# Fitting a helical minibinder to an Actinokineospora ACT domain-containing protein

This site on the ACT domain-containing protein from Actinokineospora posed a problem of mixed chemistry. A helix displaying leucines, alanines and a lysine lay beside an acidic loop and strand, so a binder had to cover nonpolar surface while leaving the neighbouring charges in water or giving them partners.

Target sequence: MPKYAKAAAKPRNFAIILAGHVTADGIVKIIGALRAIGPGPVTQQPDHILARITWNTGLADLANLKLKLEAAAEERDAVDEIDLLG

Starting minibinder, 92 residues: SLNELELELKKLLLMIDVSFDVLAMKMKQKEAKSVMEAIVAEAKKSDDPEEKLRIFKEGVEKHEDLFENYADLIDDLIADIEAMIEEFKAKQ

The two are predicted to dock like this:
């Protein structure tokens, strides 16, 4: 058991860039998964999704986010980039 | 129990591979990114978590000057992967 806990996650704004092969259905499922994390908002833009979610920003945290979204989409390699905006 | 261990191992291997991908995603210098992607592709071929990390470390060391500006990010990734492996071992 680790001696120290990670800092508590807080709401942060991300830009989620999806791969070009992602279907409309996959996008809907990714948006749903982001909204389920919360607190929102989650809005689709022409080339990315803007999402305010409670999440940490370490490499492992972002790997977990990518995996979670790709599992929701049921599409391999669906998430190309996760950019922290602020 | 054995099925549970196999599932946990598959999750660990996937988590390591995706962590490598996130590292490469954060690299903006084209030559460094390209070389890192090659190192990661080689590490992804292994089905052993410690071997994946060894391949990654050896690849980084071979190109140490190229990755100078990413040393802290790479060290953080190595520490994260080591912690994941140790947590997996503790569950055996």
């Amino acid at each position: 058991m680790p001696k120290y806990a990670k800092a508590a996650a807080k709401p942060r704004n991300f830009a989620i860039i999806l791969a070009g092969h992602v279907t409309a259905d996959g996008i809907v499922k990714i948006i749903g998964a982001l909204r389920a994390i919360g607190p929102g908002p989650v809005t689709q833009q022409p080339d990315h999704i803007l999402a305010r979610i409670t999440w940490n920003t370490g490499l492992a945290d972002l790997a977990n986010l990518k995996l979670k979204l790709e599992a929701a989409a049921e599409e391999r390699d669906a998430v190309d980039e996760i950019d922290l905006l602020g | 129990s054995l099925n549970e261990l196999e599932l946990e191992l598959k999750k660990l291997l996937l988590m390591i591979d995706v962590s490598f991908d996130v590292l490469a995603m954060k690299m903006k210098q084209k030559e460094a990114k390209s070389v890192m992607e090659a190192i990661v592709a080689e590490a992804k071929k292994s089905d052993d978590p410690e071997e994946k990390l060894r391949i990654f470390k050896e690849g980084v060391e071979k190109h140490e000057d190229l990755f100078e500006n990413y040393a802290d990010l790479i060290d953080d990734l190595i520490a994260d992967i080591e912690a994941m492996i140790e947590e997996f071992k503790a569950k055996q």

All structures and binding effects described here came from model predictions, and experiments might show something different.

At the start, binder helix 1 laid Leu14, Met15, Val18, Val22 and Leu23 along the target helix, between Leu59 and Leu67. Binder Met25, Lys26 and Lys28 reached the acidic strand, while Leu73 and Leu77 of binder helix 4 met target Leu59. Each design was made from the template, meaning the best design up to that point.

## L73A

The L73A swap in binder helix 4 was predicted to be very harmful. Binder Leu73 had rested against target Leu59, and with alanine there the binder could not be placed reliably on the target. Alanine has only a methyl group, so the swap probably removed part of the cover over that leucine, and it may also have loosened the binder's own helical packing. Leu73 was kept.

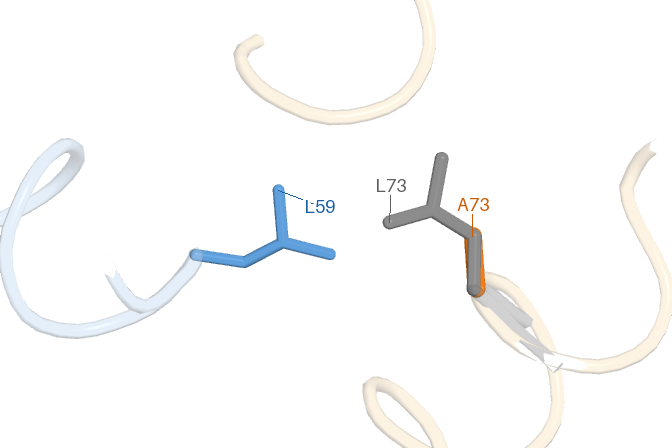
L73A beside target Leu59, with the old side chain in gray, the new one in orange and target residues in blue. Throughout, dashed lines are the polar contacts of just the one model drawn; the text counts only contacts that most of the models share.

## S19L

With S19L in helix 1, the design ranked far better. Binder Ser19 had only grazed target Ala60 and Ala63, whereas leucine settled against target Leu59 and Ala63. A small polar side chain offers little to such a nonpolar patch, and the leucine plausibly filled space that serine had left open.

Other contacts shifted too. Binder Met15 left target Ala60, Ala63 and Asn64, and binder Lys28 gained a salt bridge to target Asp83. Binder Asp21 came against target Lys66, though also near the like charge of target Asp77. This design became the template.

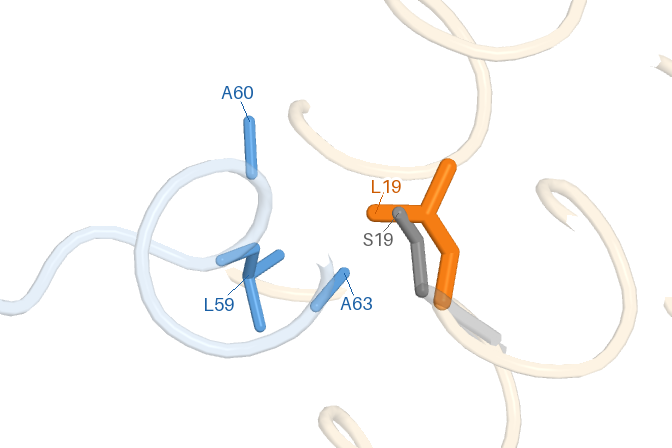
S19L with target Leu59, Ala60 and Ala63.

## L23F

L23F, one turn further along helix 1, gave a much poorer predicted binder. In the template, binder Leu23 made only glancing contact with target Leu59, yet phenylalanine left the complex without a dependable arrangement. So light a contact did not explain the size of the loss, although the rigid ring may have been hard to accommodate among its neighbours. The swap was dropped.

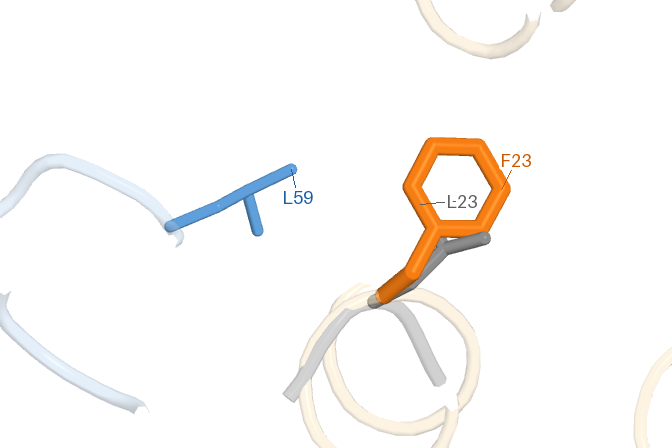
L23F next to target Leu59.

## V22A

The design carrying V22A in helix 1 was expected to be a much weaker binder. Binder Val22 had nestled among target Leu59, Leu62 and Ala63, and no trustworthy binding geometry emerged with alanine. Removing valine's two methyl groups likely left a gap in the middle of the nonpolar interface. The template kept Val22.

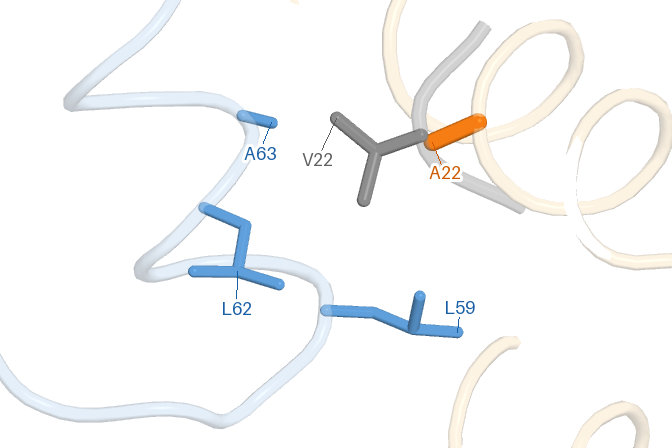
V22A facing target Leu59, Leu62 and Ala63.

## L73F

Placing L73F in helix 4 made the design rank worse. Binder Leu73 had sat firmly against target Leu59, but phenylalanine only brushed it, and binder Leu77 lost its contact with the same residue. The larger side chain thus gave less coverage, perhaps because it nudged helix 4 away. Together with L73A, this suggested that the position depended on leucine's particular size and shape, and Leu73 stayed.

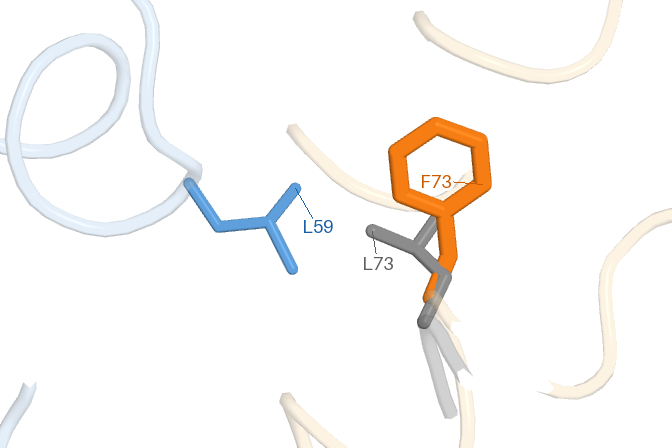
L73F alongside target Leu59.

## M15V

M15V in helix 1 was predicted to be helpful. In the template, binder Met15 lay against target Leu67, while the valine instead met Pro2, near the target's N terminus. A compact nonpolar side chain can sit well on a proline ring and has less flexibility to lose on binding than methionine, and either property could have contributed. The new template carried M15V/S19L.

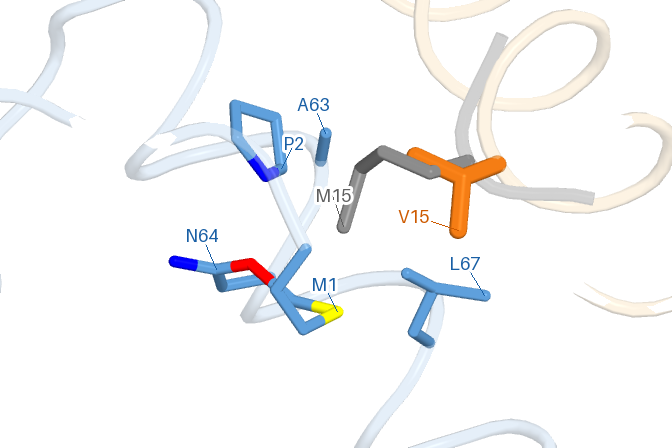
M15V with target Met1, Pro2, Ala63, Asn64 and Leu67.

## L14K

A poorer predicted binder resulted from L14K in helix 1. Binder Leu14 had leaned on target Leu67. Lysine preserved that contact and added salt bridges to target Glu70 and Asp77, and binder Asp21 was no longer close to target Asp77.

These apparently favorable changes did not account for the result. Exposed salt bridges often return little once the charges have shed water, and that may have applied here. The swap was not carried forward.

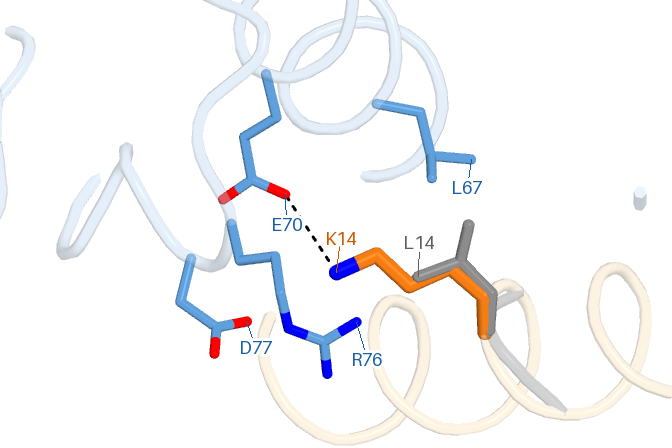
L14K with target Leu67, Glu70, Arg76 and Asp77.

## K33R

The K33R design, altered in helix 2, ranked worse. Lysine and arginine each formed a salt bridge to target Glu81, so the swap brought no new partner. Elsewhere, binder Met25 lost contact with target Ile82, and binder Glu37 was no longer near the like charge of target Glu81. The lost nonpolar contact on the strand may have outweighed any relief from repulsion. The template was unchanged.

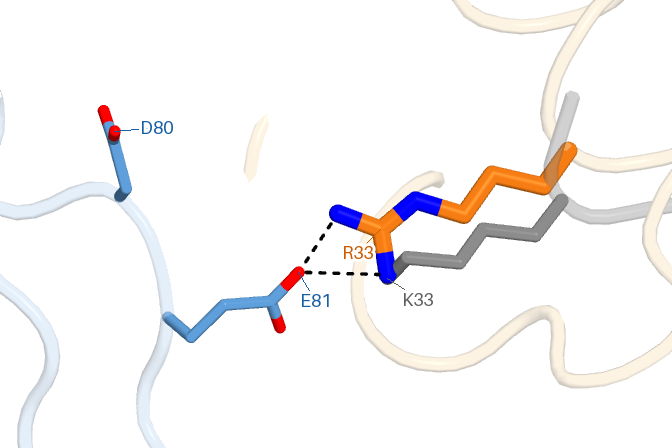
K33R near target Asp80 and Glu81.

## D21P/L23I

Together, the helix 1 swaps D21P/L23I were predicted to be severely harmful. Binder Asp21 had lain against target Lys66 and formed a salt bridge with it, close to target Asp77, while binder Leu23 had skimmed target Leu59. With both replaced, the modelled placement of the binder became uncertain.

Proline removes the charge and cannot donate the backbone hydrogen bond that a helix needs, which made it a natural suspect. This design could not divide the blame between the two swaps, however, and neither was kept.

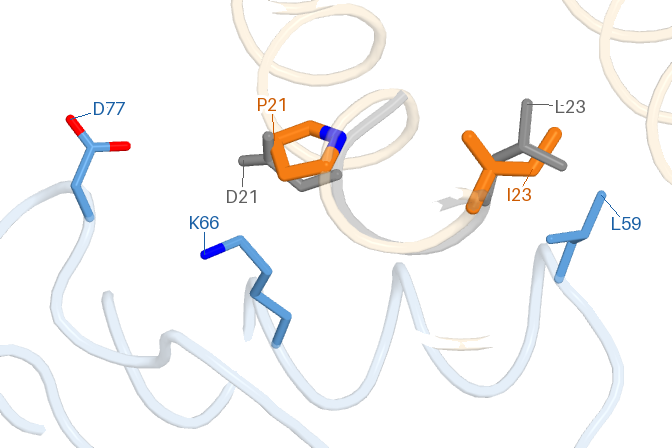
D21P/L23I with target Leu59, Lys66 and Asp77.

## V22A on the M15V/S19L template

Repeated on the newer template, V22A again ranked far worse. Binder Val22 had still been in contact with target Leu59, Leu62 and Ala63, and alanine once more yielded no well-defined complex. The gain from M15V evidently could not make up for lost bulk at this central position, so valine remained.

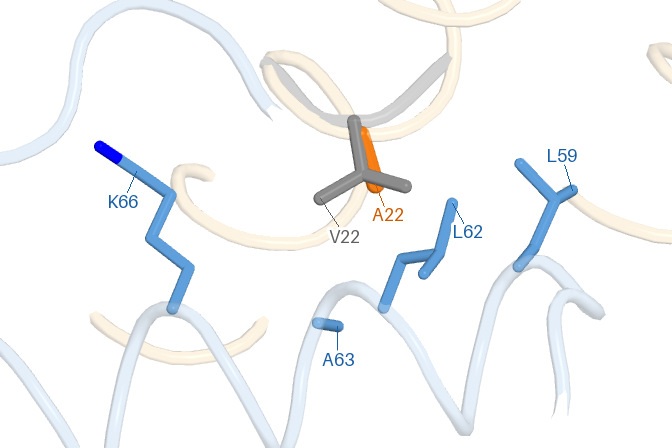
V22A with target Leu59, Leu62, Ala63 and Lys66.

## K26R

K26R, toward the end of helix 1, was expected to make a far weaker binder. In the template, binder Lys26 donated a hydrogen bond to the backbone of target Thr57 and lay along target Leu59 and Leu62. The arginine design could not be positioned with any certainty. Since the positive charge was preserved, shape was the likelier cause: a broad, flat guanidinium group may not have fitted where lysine's slim tip did. Lys26 was retained.

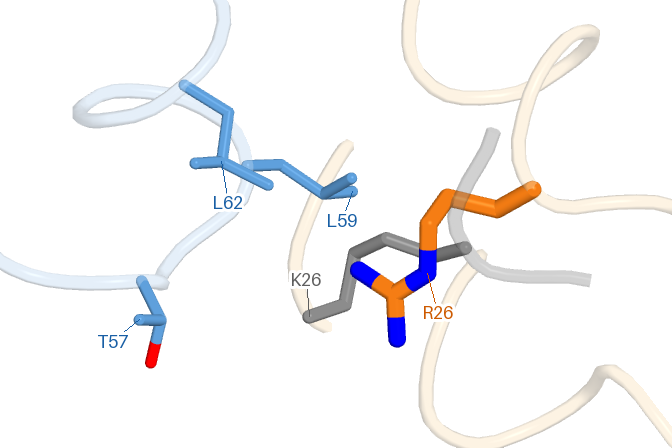
K26R with target Thr57, Leu59 and Leu62.

## V18A/K33R

Combining swaps in helices 1 and 2, V18A/K33R gave a better predicted binder. Binder Val18 had touched target Ala63, Lys66 and Leu67, and alanine kept Ala63 and Leu67. Binder Arg33 maintained the salt bridge to target Glu81. Binder Met25 gained contact with target Asp80, binder Leu14 parted from target Leu67, and binder Glu37 was no longer close to target Glu81.

Because K33R alone had ranked worse on the same template, the gain pointed to V18A, although that swap was never examined without Arg33. Alanine favors helices more than valine does, and its smaller size may have let the two helices sit together more comfortably. Both swaps entered the template.

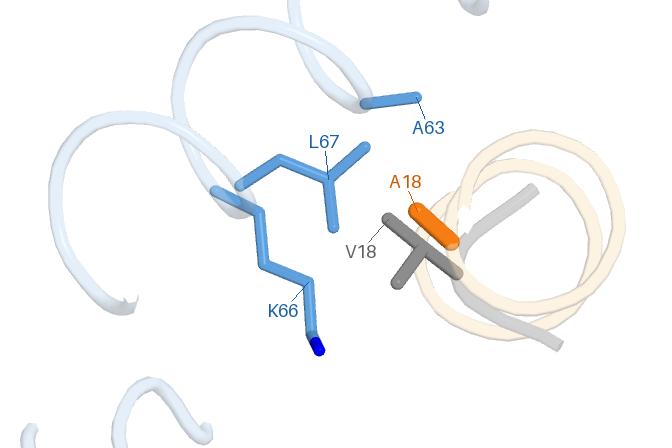
V18A opposite target Ala63, Lys66 and Leu67.

## D80H

D80H in binder helix 4 was predicted to be harmless, with the design ranking about level with the template. The binder's Asp80 had no persistent partner on the target, and histidine reached target Ala60 only lightly. Binder Met25 also picked up target Val79. These additions seemed too peripheral to matter, and the swap was not adopted.

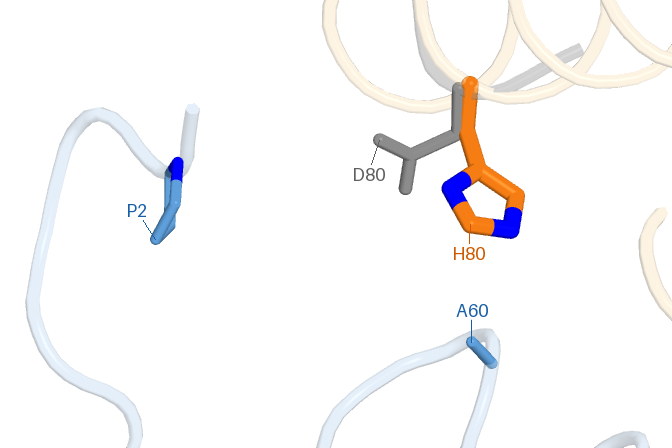
Binder swap D80H with target Pro2 and Ala60.

## M84V

The ranking was essentially unchanged by M84V, also in helix 4. Neither methionine nor valine made lasting contact with the target, which was consistent with a position outside the working interface. The template kept Met84.

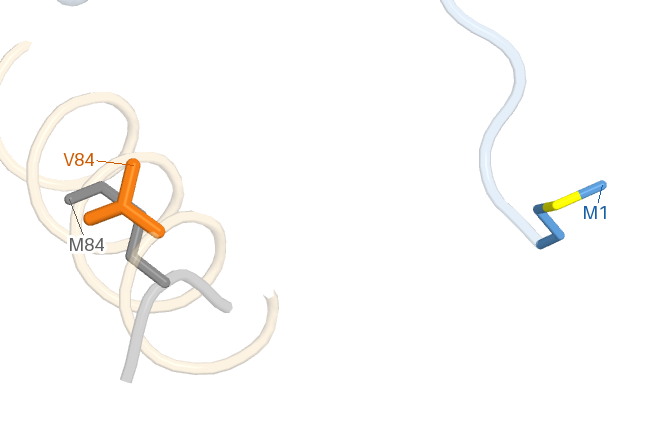
M84V and target Met1.

## D21E/K26I

The helix 1 pair D21E/K26I was expected to weaken binding. Binder Glu21 reproduced the contacts of aspartate, including the salt bridge to target Lys66 and the proximity to target Asp77. Binder Lys26 had rested on target Leu59, whereas isoleucine only grazed Leu59 and Leu62. In addition, binder Leu19 lost target Leu59, and binder Lys28 lost its salt bridge to target Asp83.

Thinner cover over that leucine and the missing ion pair could explain the decline, but neither swap was isolated. Both were discarded.

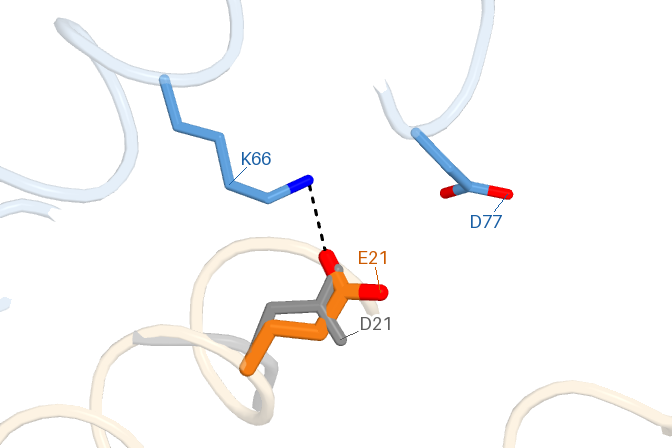
D21E with target Lys66 and Asp77.

## L23I

On its own, L23I in helix 1 ranked far worse. Isoleucine touched target Leu59 as lightly as leucine had, and binder Lys28 even gained a salt bridge to target Glu81, so the contacts offered no explanation. Taken with L23F, the result hinted that leucine's shape supported the binder's own packing near the interface. It also showed that proline need not have been the only problem in D21P/L23I. Leu23 stayed.

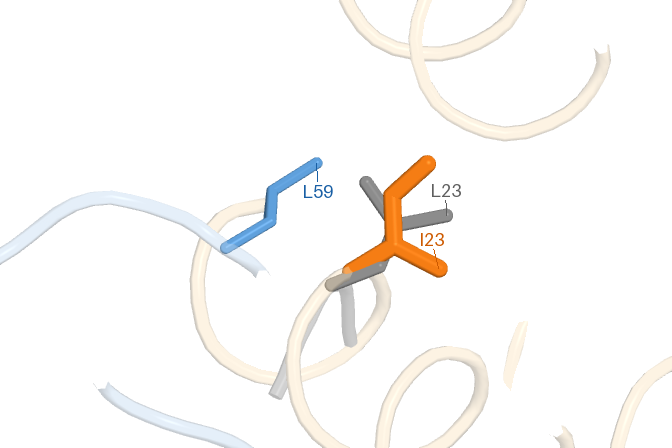
L23I beside target Leu59.

## L19K

L19K in helix 1 produced a far poorer predicted binder. Binder Leu19 had covered target Leu59 and Ala63, and with lysine no credible docking arrangement was found. The swap probably forced a charge into a nonpolar patch with nothing to neutralize it, in keeping with leucine's earlier advantage over serine. Leu19 was kept.

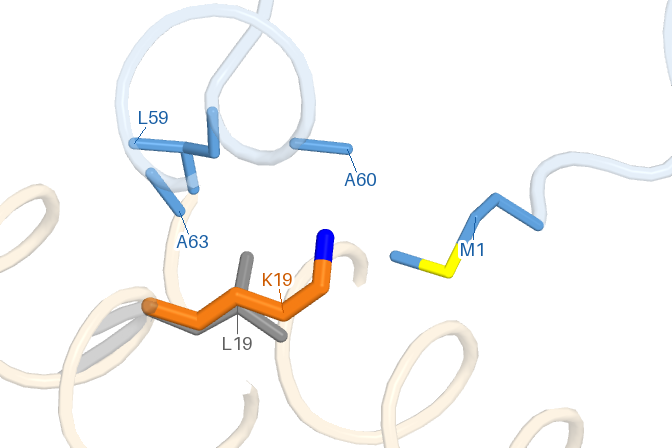
L19K with target Met1, Leu59, Ala60 and Ala63.

## M15V/V18A/S19L/K33R

The best design overall carried M15V/V18A/S19L/K33R. It ranked far better than the starting minibinder, and its interface was predicted with confidence.

Final sequence: SLNELELELKKLLLVIDALFDVLAMKMKQKEARSVMEAIVAEAKKSDDPEEKLRIFKEGVEKHEDLFENYADLIDDLIADIEAMIEEFKAKQ

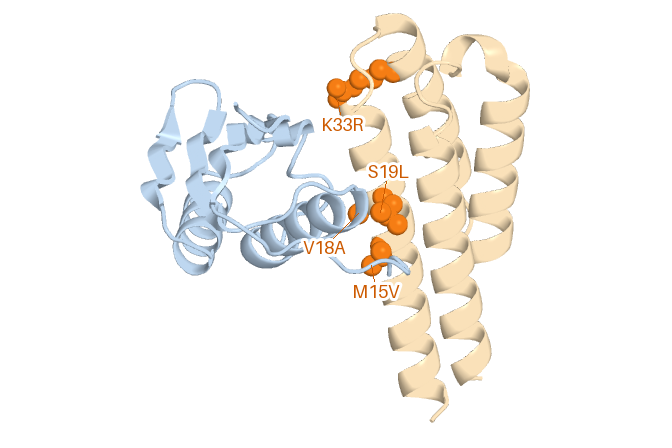
The whole final complex, with the target in pale blue, the binder in pale orange and the side chains of M15V/V18A/S19L/K33R as orange spheres.

## What the target wanted from a binder

The predictions favored closely fitted aliphatic side chains around target Leu59, Leu62 and Ala63. Binder Leu19 and Val22 formed the center of this contact, with Leu73 and Leu77 closing on target Leu59 from helix 4. Leucine was also strongly preferred at binder position 23, despite its light contact. Earlier in helix 1, smaller residues were favored: valine at position 15 and, in the company of Arg33, alanine at position 18.

Around that center, binder Met25 spanned target Lys66 and the acidic strand, and binder Lys26 lay on target Leu59. Salt bridges joined binder Asp21 to target Lys66, binder Lys28 to target Asp83, and binder Arg33 to target Glu81, though arginine showed no advantage of its own over lysine.

The predictions argued against shrinking binder Val22 or Leu73, placing phenylalanine at positions 23 or 73, and putting serine or lysine at position 19. Even the conservative swaps L23I and K26R were predicted to be very harmful, and the extra salt bridges of L14K came with a worse ranking. Preserving the fit on the nonpolar helix appeared to matter more than adding charge pairs around it.